Biochemist: The target is a putative thioesterase domain protein from Motiliproteus, with this sequence: MDTKAQIEQFQQFIHQQIPLTNHMGFAGIDYDGRDLAFELALDANHNDKGTAFAGALSAGANLCGWGAITLLLQSEQQPYDVVIRDSRLEYILPVTRDFRLQTRMPDSEQLQAFVERLRERGKARCDLEVEVIEAGNCCFRFSGSYVALRKKDWR

The starting design is a 67-residue minibinder: VLNHSAEEIEKLFRFFRNNSDYLRQYFFDDEDDDDDDEVVHQFIVGDIQQYFPGFTPEEIFAAILLQ

Structure prediction before any mutation:
């Protein structure tokens, strides 16, 4: 599946299965095979002062990190669930316009180790970051710890 | 489990037996990864509770460990 089709399928999935995403002002999704980015409209995500609402930043970042791992695991024959274990959020500067949530995934060696451990043991942890940069300044940083595990059809 | 009928308890343990390899992997494998274990346990127990809403998550977790 090419990257454009993968993004379209992913976006359709989240809008169908995660109702909140229909209210998050998606203007674009970029994926390069490792890092995922969401372009979100400020209008859908502003606080009472007209900058980005902290809750929208945290929800968007959580989803973005989850999405990057979910897309990584699409090539696997075994289906997996991805759940967040914990996260840390830093609200550094106001986000004042339409914004981009951009993952910073582990490097290829670390991601390969994650997938190999997941295949071997049935669960594995992946730690990642998501940032918003506006005019060259990091305004928001999310540090998330996710765990993947085998999806079960209960008998 | 004290507040459940024998039939309800039997259905729960039969469900565990039907899924024993999966449950053994995630609840009885001895791994040095304590933080991952807790979130994995909570996720699986919550998933099971959808089939057994009359049991609390704590009851389900305790019952798994008795198997």
């Amino acid at each position: 599946m090419d990257t454009k089709a993968q993004i379209e399928q992913f976006q359709q999935f989240i809008h169908q299965q995660i109702p909140l995403t229909n209210h998050m002002g998606f203007a674009g999704i970029d994926y390069d095979g490792r890092d995922l980015a969401f372009e979100l409209a400020l209008d859908a995500n502003h606080n009472d002062k007209g900058t980005a609402f902290a809750g929208a930043l945290s929800a968007g970042a959580n989803l973005c990190g989850w999405g990057a791992i979910t897309l990584l695991l699409q090539s696997e024959q075994q289906p997996y669930d991805v759940v967040i274990r914990d996260s840390r959020l830093e609200y550094i500067l106001p986000v004042t316009r339409d914004f981009r949530l951009q993952t910073r995934m582990p490097d290829s060696e670390q991601l390969q180790a994650f997938v190999e451990r997941l295949r071997e043991r049935g669960k594995a942890r992946c730690d990642l970051e998501v940032e918003v940069i506006e005019a060259g300044n990091c305004c928001f940083r999310f540090s998330g710890s996710y765990v993947a595990l085998r999806k079960k059809d209960w008998r | 489990v004290l507040n459940h009928s024998a039939e309800e308890i039997e259905k729960l343990f039969r469900f565990f037996r039907n899924n024993s390899d999966y449950l053994r992997q995630y609840f009885f494998d001895d791994e040095d990864d304590d933080d991952d274990d807790e979130v994995v346990h909570q996720f699986i127990v919550g998933d099971i509770q959808q089939y057994f809403p009359g049991f609390t998550p704590e009851e389900i977790f305790a019952a798994i460990l008795l198997q």

How does it sit?

Structural biologist: Every structure here is computed, and each change in binding reflects a prediction of that variant's interface, not a measurement. Two binder helices lie against the target's strands and C-terminal tail. Side chains from both surround the target's W154, while binder aspartates pair with its R85 and K123.

Biochemist: The first trial changes Y to I at position 22 and Y to F at position 51. What do those tyrosines touch?

Structural biologist: Both rest on the target's W154, and Y22 also lies against K152 and R150, hydrogen bonding to the R150 backbone. Predicted affinity decreases, so the starting design remains the working design. F51 keeps its contact, but I22 loses R150. That is the likelier cause, though the mutations come together.

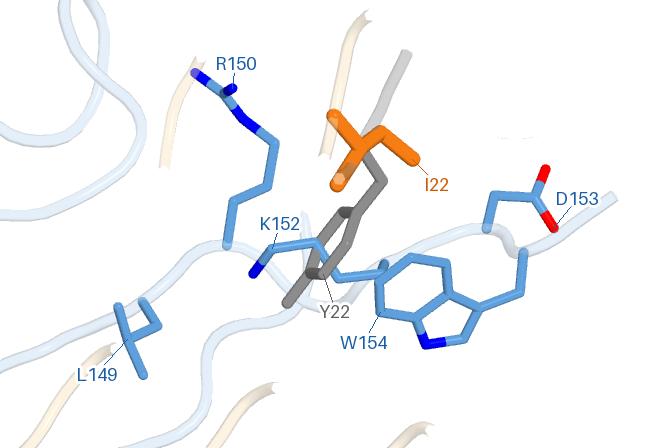
Y to I at position 22 near the target's R150, K152 and W154, with the old side chain gray, the new one orange and target residues blue. Dashes in these pictures mark polar contacts in a single prediction; the text follows the consensus of the predictions, so the two can differ.

Biochemist: What about D to Y at position 33?

Structural biologist: This loop aspartate only grazes the target's R117. Predicted affinity is essentially unchanged, and the mutation is dropped. The tyrosine finds no lasting contact, so probably little is lost or gained.

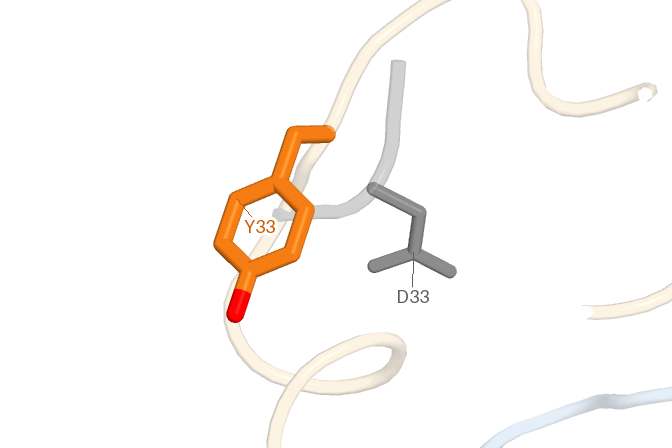
D to Y at position 33, with the old binder laid onto the new pose and no target residue close enough to draw.

Biochemist: And D to S at position 37?

Structural biologist: D37, in the second helix, forms a salt bridge with the target's K123. Predicted affinity increases, and S37 enters the working design. Serine hydrogen bonds to that lysine, while the binder's V40 gains contact with it and D36 pairs with the target's R125. One less charge in this crowded acidic stretch may let the neighbors settle.

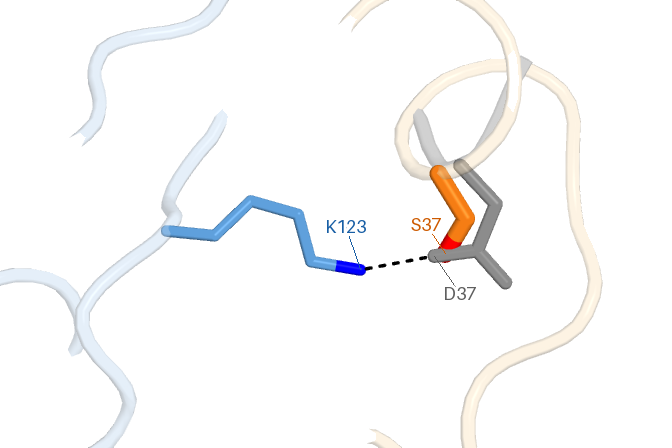
D to S at position 37, beside the target's K123.

Biochemist: Next is I to M at position 48.

Structural biologist: I48, in the second helix, sits against the target's W154. The change decreases predicted affinity and is not kept. Methionine still reaches the ring, though the binder's V39 loses the target's V147. A stiffer, branched side chain may support the packing better.

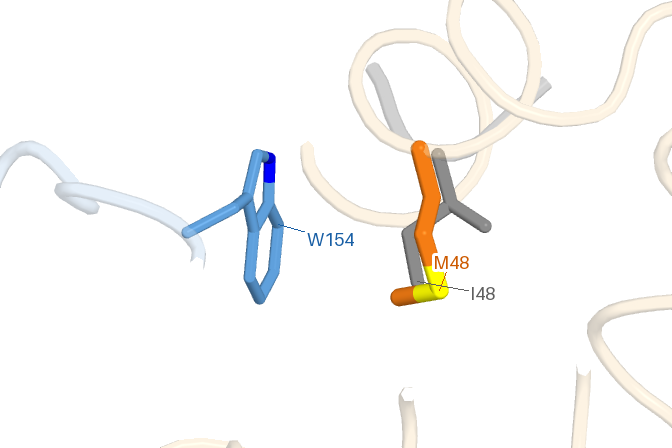
I to M at position 48, beside the target's W154.

Biochemist: How does Y to E at position 51 fare?

Structural biologist: Y51 leans on the target's W154. Predicted affinity holds about level, and the working design keeps its tyrosine. Glutamate makes no consistent contact, which suggests that this ring adds little.

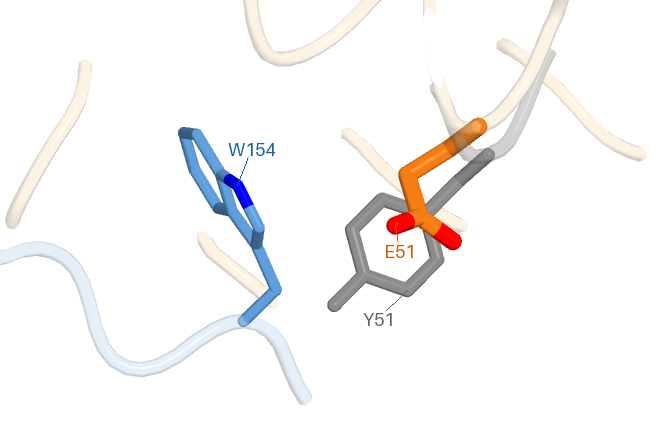
Y to E at position 51, near the target's W154.

Biochemist: Now D to E at position 30, with V to Q at position 39.

Structural biologist: D30, in the loop, pairs with the target's K123, and V39, in the second helix, touches R85 and V147. A large decrease in predicted affinity rules the pair out. E30 hardly reaches K123, Q39 loses V147, and the binder's D32 and D36 each lose a salt bridge. Either shifted loop charges or a polar group at a hydrophobic contact could be responsible.

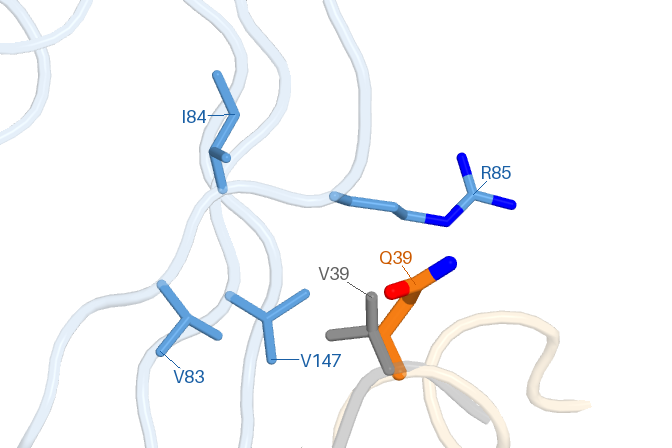
V to Q at position 39, near the target's V83, R85 and V147.

Biochemist: What happens with Y to M at position 22 and Q to L at position 25?

Structural biologist: In the first helix, Y22 spans the target's R150, K152 and W154, and Q25 hydrogen bonds to R150 and the R121 backbone. Predicted affinity decreases sharply, and neither is kept. M22 loses R150, L25 merely brushes the target, and the binder's Y26 leaves G122. Losing Y22's hold is plausibly involved again, but this trial cannot divide the blame.

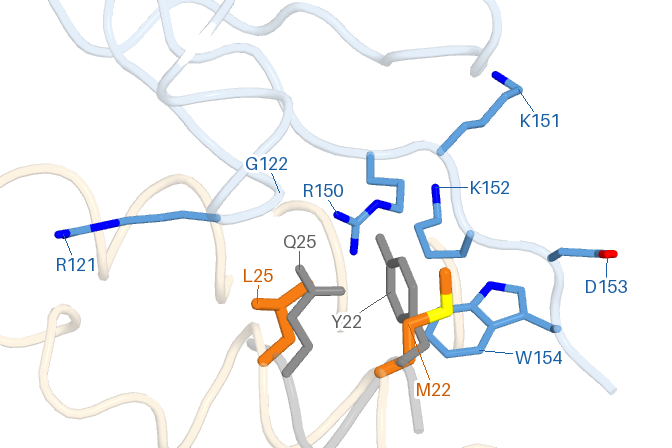
Y to M at position 22 and Q to L at position 25, near the target's R121, R150, K152 and W154.

Biochemist: Take Q to K at position 25, with S to D at position 37.

Structural biologist: Q25 bonds to the target's R121 and R150, and S37 to K123. This pair greatly decreases predicted affinity and is discarded. K25 puts a positive charge near R150, where repulsion is likely. D37 restores its salt bridge, but the binder's D30 and D32 lose theirs to K123. Since it undoes an earlier gain, it probably shares the cost.

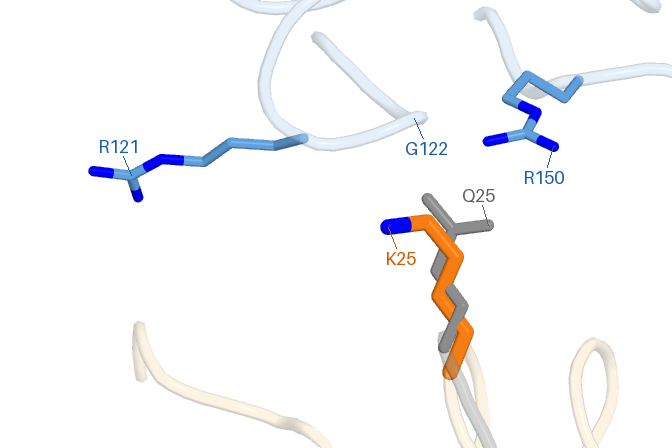
Q to K at position 25, near the target's R121, G122 and R150.

Biochemist: And F to I at position 43?

Structural biologist: From the second helix, F43 covers the target's D81, V83 and L149. Predicted affinity decreases, so phenylalanine stays. Isoleucine touches the same residues, but the binder's Y22 and Q25 lose their bonds to R150. The smaller side chain may seat the whole binder differently.

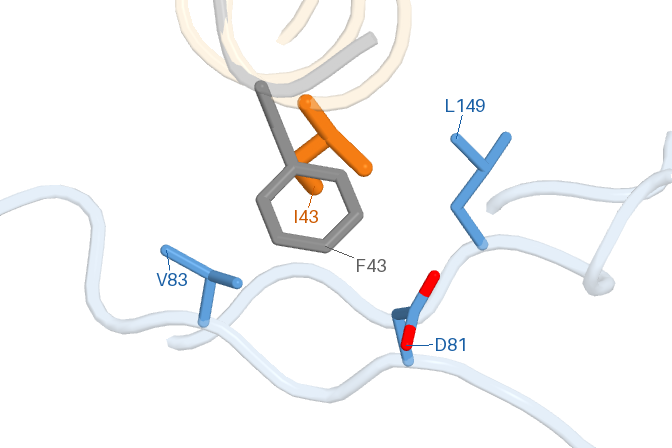
F to I at position 43, against the target's D81, V83 and L149.

Biochemist: What about D to E at position 34?

Structural biologist: D34 is a loop residue in faint contact with the target's K123. The result is a decrease in predicted affinity, and it is set aside. Glutamate has no stable partner, and so small a change in contacts doesn't explain the loss.

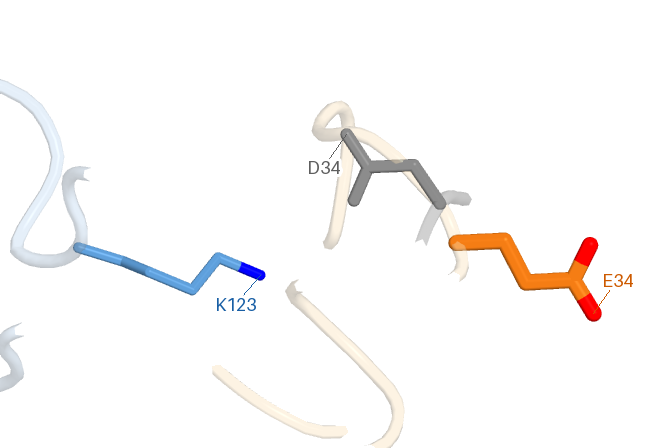
D to E at position 34, near the target's K123.

Biochemist: The next trial combines Y to W at position 26 and I to Y at position 44.

Structural biologist: Y26, in the first helix, hydrogen bonds to the target's backbone at G122 and R150. It shares L149 with I44, which also touches W154. Predicted affinity decreases steeply, and both are rejected. The binder can no longer be placed reliably, so new contacts can't be read. Larger side chains may overcrowd the space around L149, though either alone might be the cause.

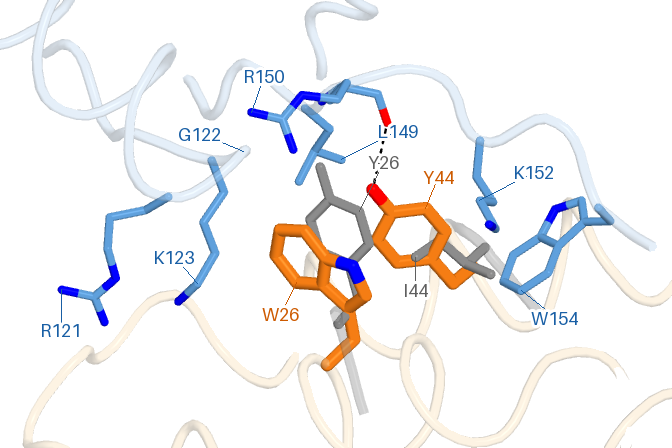
Y to W at position 26 and I to Y at position 44, near the target's G122, L149, R150 and W154.

Biochemist: How about I to V at position 9?

Structural biologist: I9, in the first helix, has no regular contact with the target. Predicted affinity barely moves, and I9 stays. Valine is also off the interface, where trimming a methyl group presumably matters little.

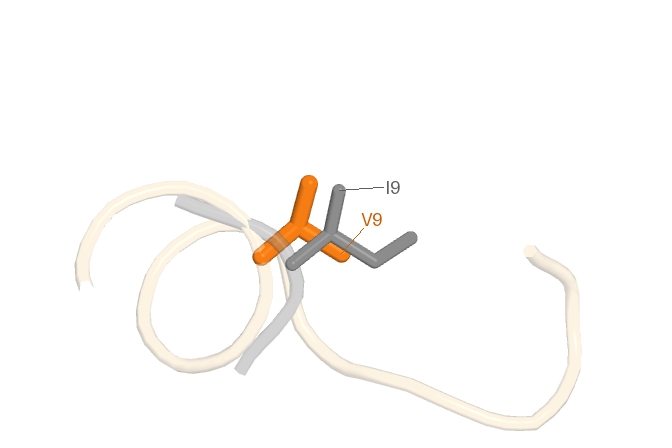
I to V at position 9, with no target residue close enough to draw.

Biochemist: Now D to Q at position 47, together with Y to E at position 51.

Structural biologist: Both second-helix residues touch the target's W154, and D47 also hydrogen bonds to it. Here predicted affinity increases, and both join the working design. Q47 preserves those contacts, E51 makes no steady one, and the binder's N19 trades a bond to the R155 backbone for one to K152. E51 alone made little difference, which points to Q47 or the combination. A neutral amide may suit the tryptophan's surroundings better than a charge.

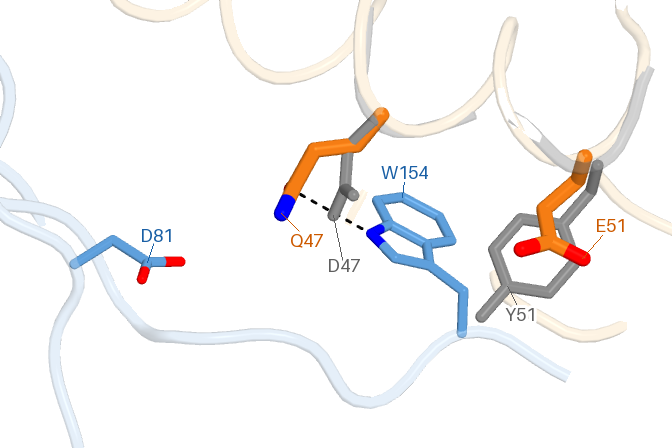
D to Q at position 47 and Y to E at position 51, near the target's D81 and W154.

Biochemist: What does F to L at position 15 do?

Structural biologist: F15, in the first helix, lies against the target's W154 and R155. The mutation increases predicted affinity and is carried forward. Leucine touches only W154, and the binder's E51 now reaches that ring too. Less bulk may let the helices close around it more snugly.

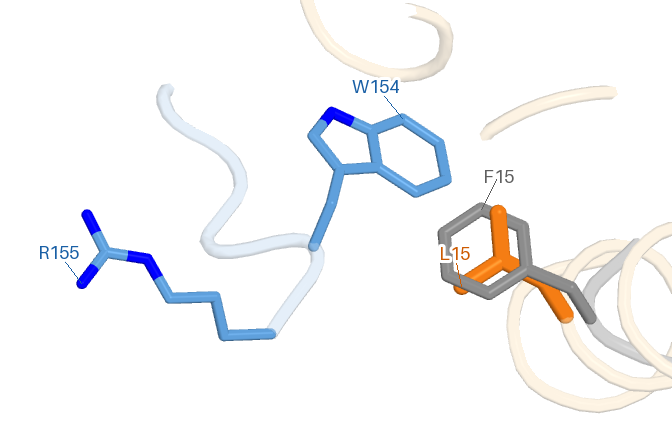
F to L at position 15, beside the target's W154 and R155.

Biochemist: Consider Y to E at position 26, with D to S at position 36.

Structural biologist: Y26 holds the target's G122, L149 and R150. D36 pairs with R85 and R125 and touches V147. There is a large decrease in predicted affinity, so neither stays. E26 gives up the tyrosine's contacts for a salt bridge to K123, and S36 retains only V147. Either loss could matter, and new salt bridges from the binder's loop to R117 and R121 don't compensate.

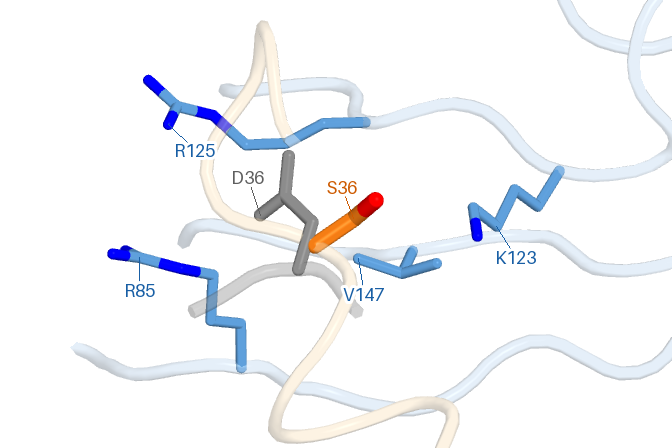
D to S at position 36, near the target's R85, K123, R125 and V147.

Biochemist: And Y to E at position 22?

Structural biologist: Y22 still bonds to the target's R150 backbone and lies along R150, K152 and W154. Predicted affinity decreases greatly, and tyrosine stays. Like isoleucine and methionine, glutamate loses R150, and the binder's Q25, Y26 and Q47 each lose a hydrogen bond. Tyrosine's reach and hydroxyl seem more useful here than a complementary charge.

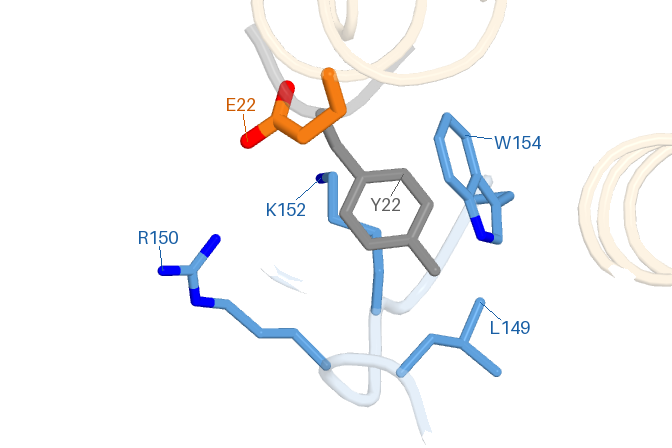
Y to E at position 22, near the target's R150, K152 and W154.

Biochemist: What about Q to M at position 25?

Structural biologist: Q25 hydrogen bonds to the target's R150 and R121 backbone. Predicted affinity is much the same, and glutamine is retained. Methionine rests against R150 without those bonds, so they appear dispensable when a long, uncharged side chain fills the spot.

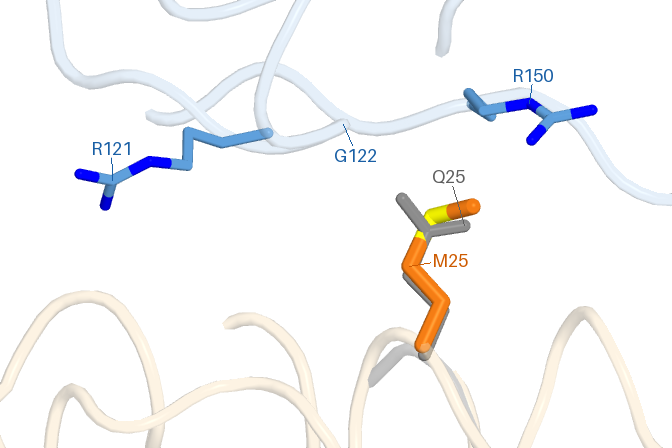
Q to M at position 25, near the target's R121, G122 and R150.

Biochemist: Which design comes out best overall?

Structural biologist: The one carrying L15, S37, Q47 and E51. Its interface is confidently modelled, and its predicted affinity is far above the starting design's. Its sequence is: VLNHSAEEIEKLFRLFRNNSDYLRQYFFDDEDDDDDSEVVHQFIVGQIQQEFPGFTPEEIFAAILLQ

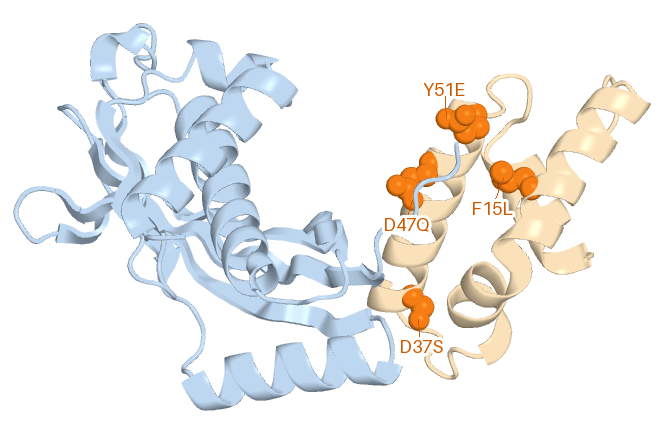
The final complex, with the target pale blue, the binder pale orange and side chains that differ from the start as orange spheres.

Biochemist: So what does this target want from a binder?

Structural biologist: The predictions favor enclosing the target's W154 with the binder's L15, L23, I44 and I48, plus a neutral hydrogen bonding partner at position 47. They favor tyrosine at 22 to reach the target's R150 backbone, and phenylalanine at 43 over its V83 and L149. The binder's Y26, D36, V39 and I44 look worth keeping, though they were changed only in pairs.

Facing the target's basic patch, the predictions favor aspartates in and just after the binder's loop, but serine at 37. Binder positions 9, 33 and 51 tolerate the changes tried, and 25 accepts glutamine or methionine. They disfavor replacing Y22, shrinking F43, methionine at 48 and glutamate at 34, and probably also extra bulk around the target's L149 or a positive charge beside its R150.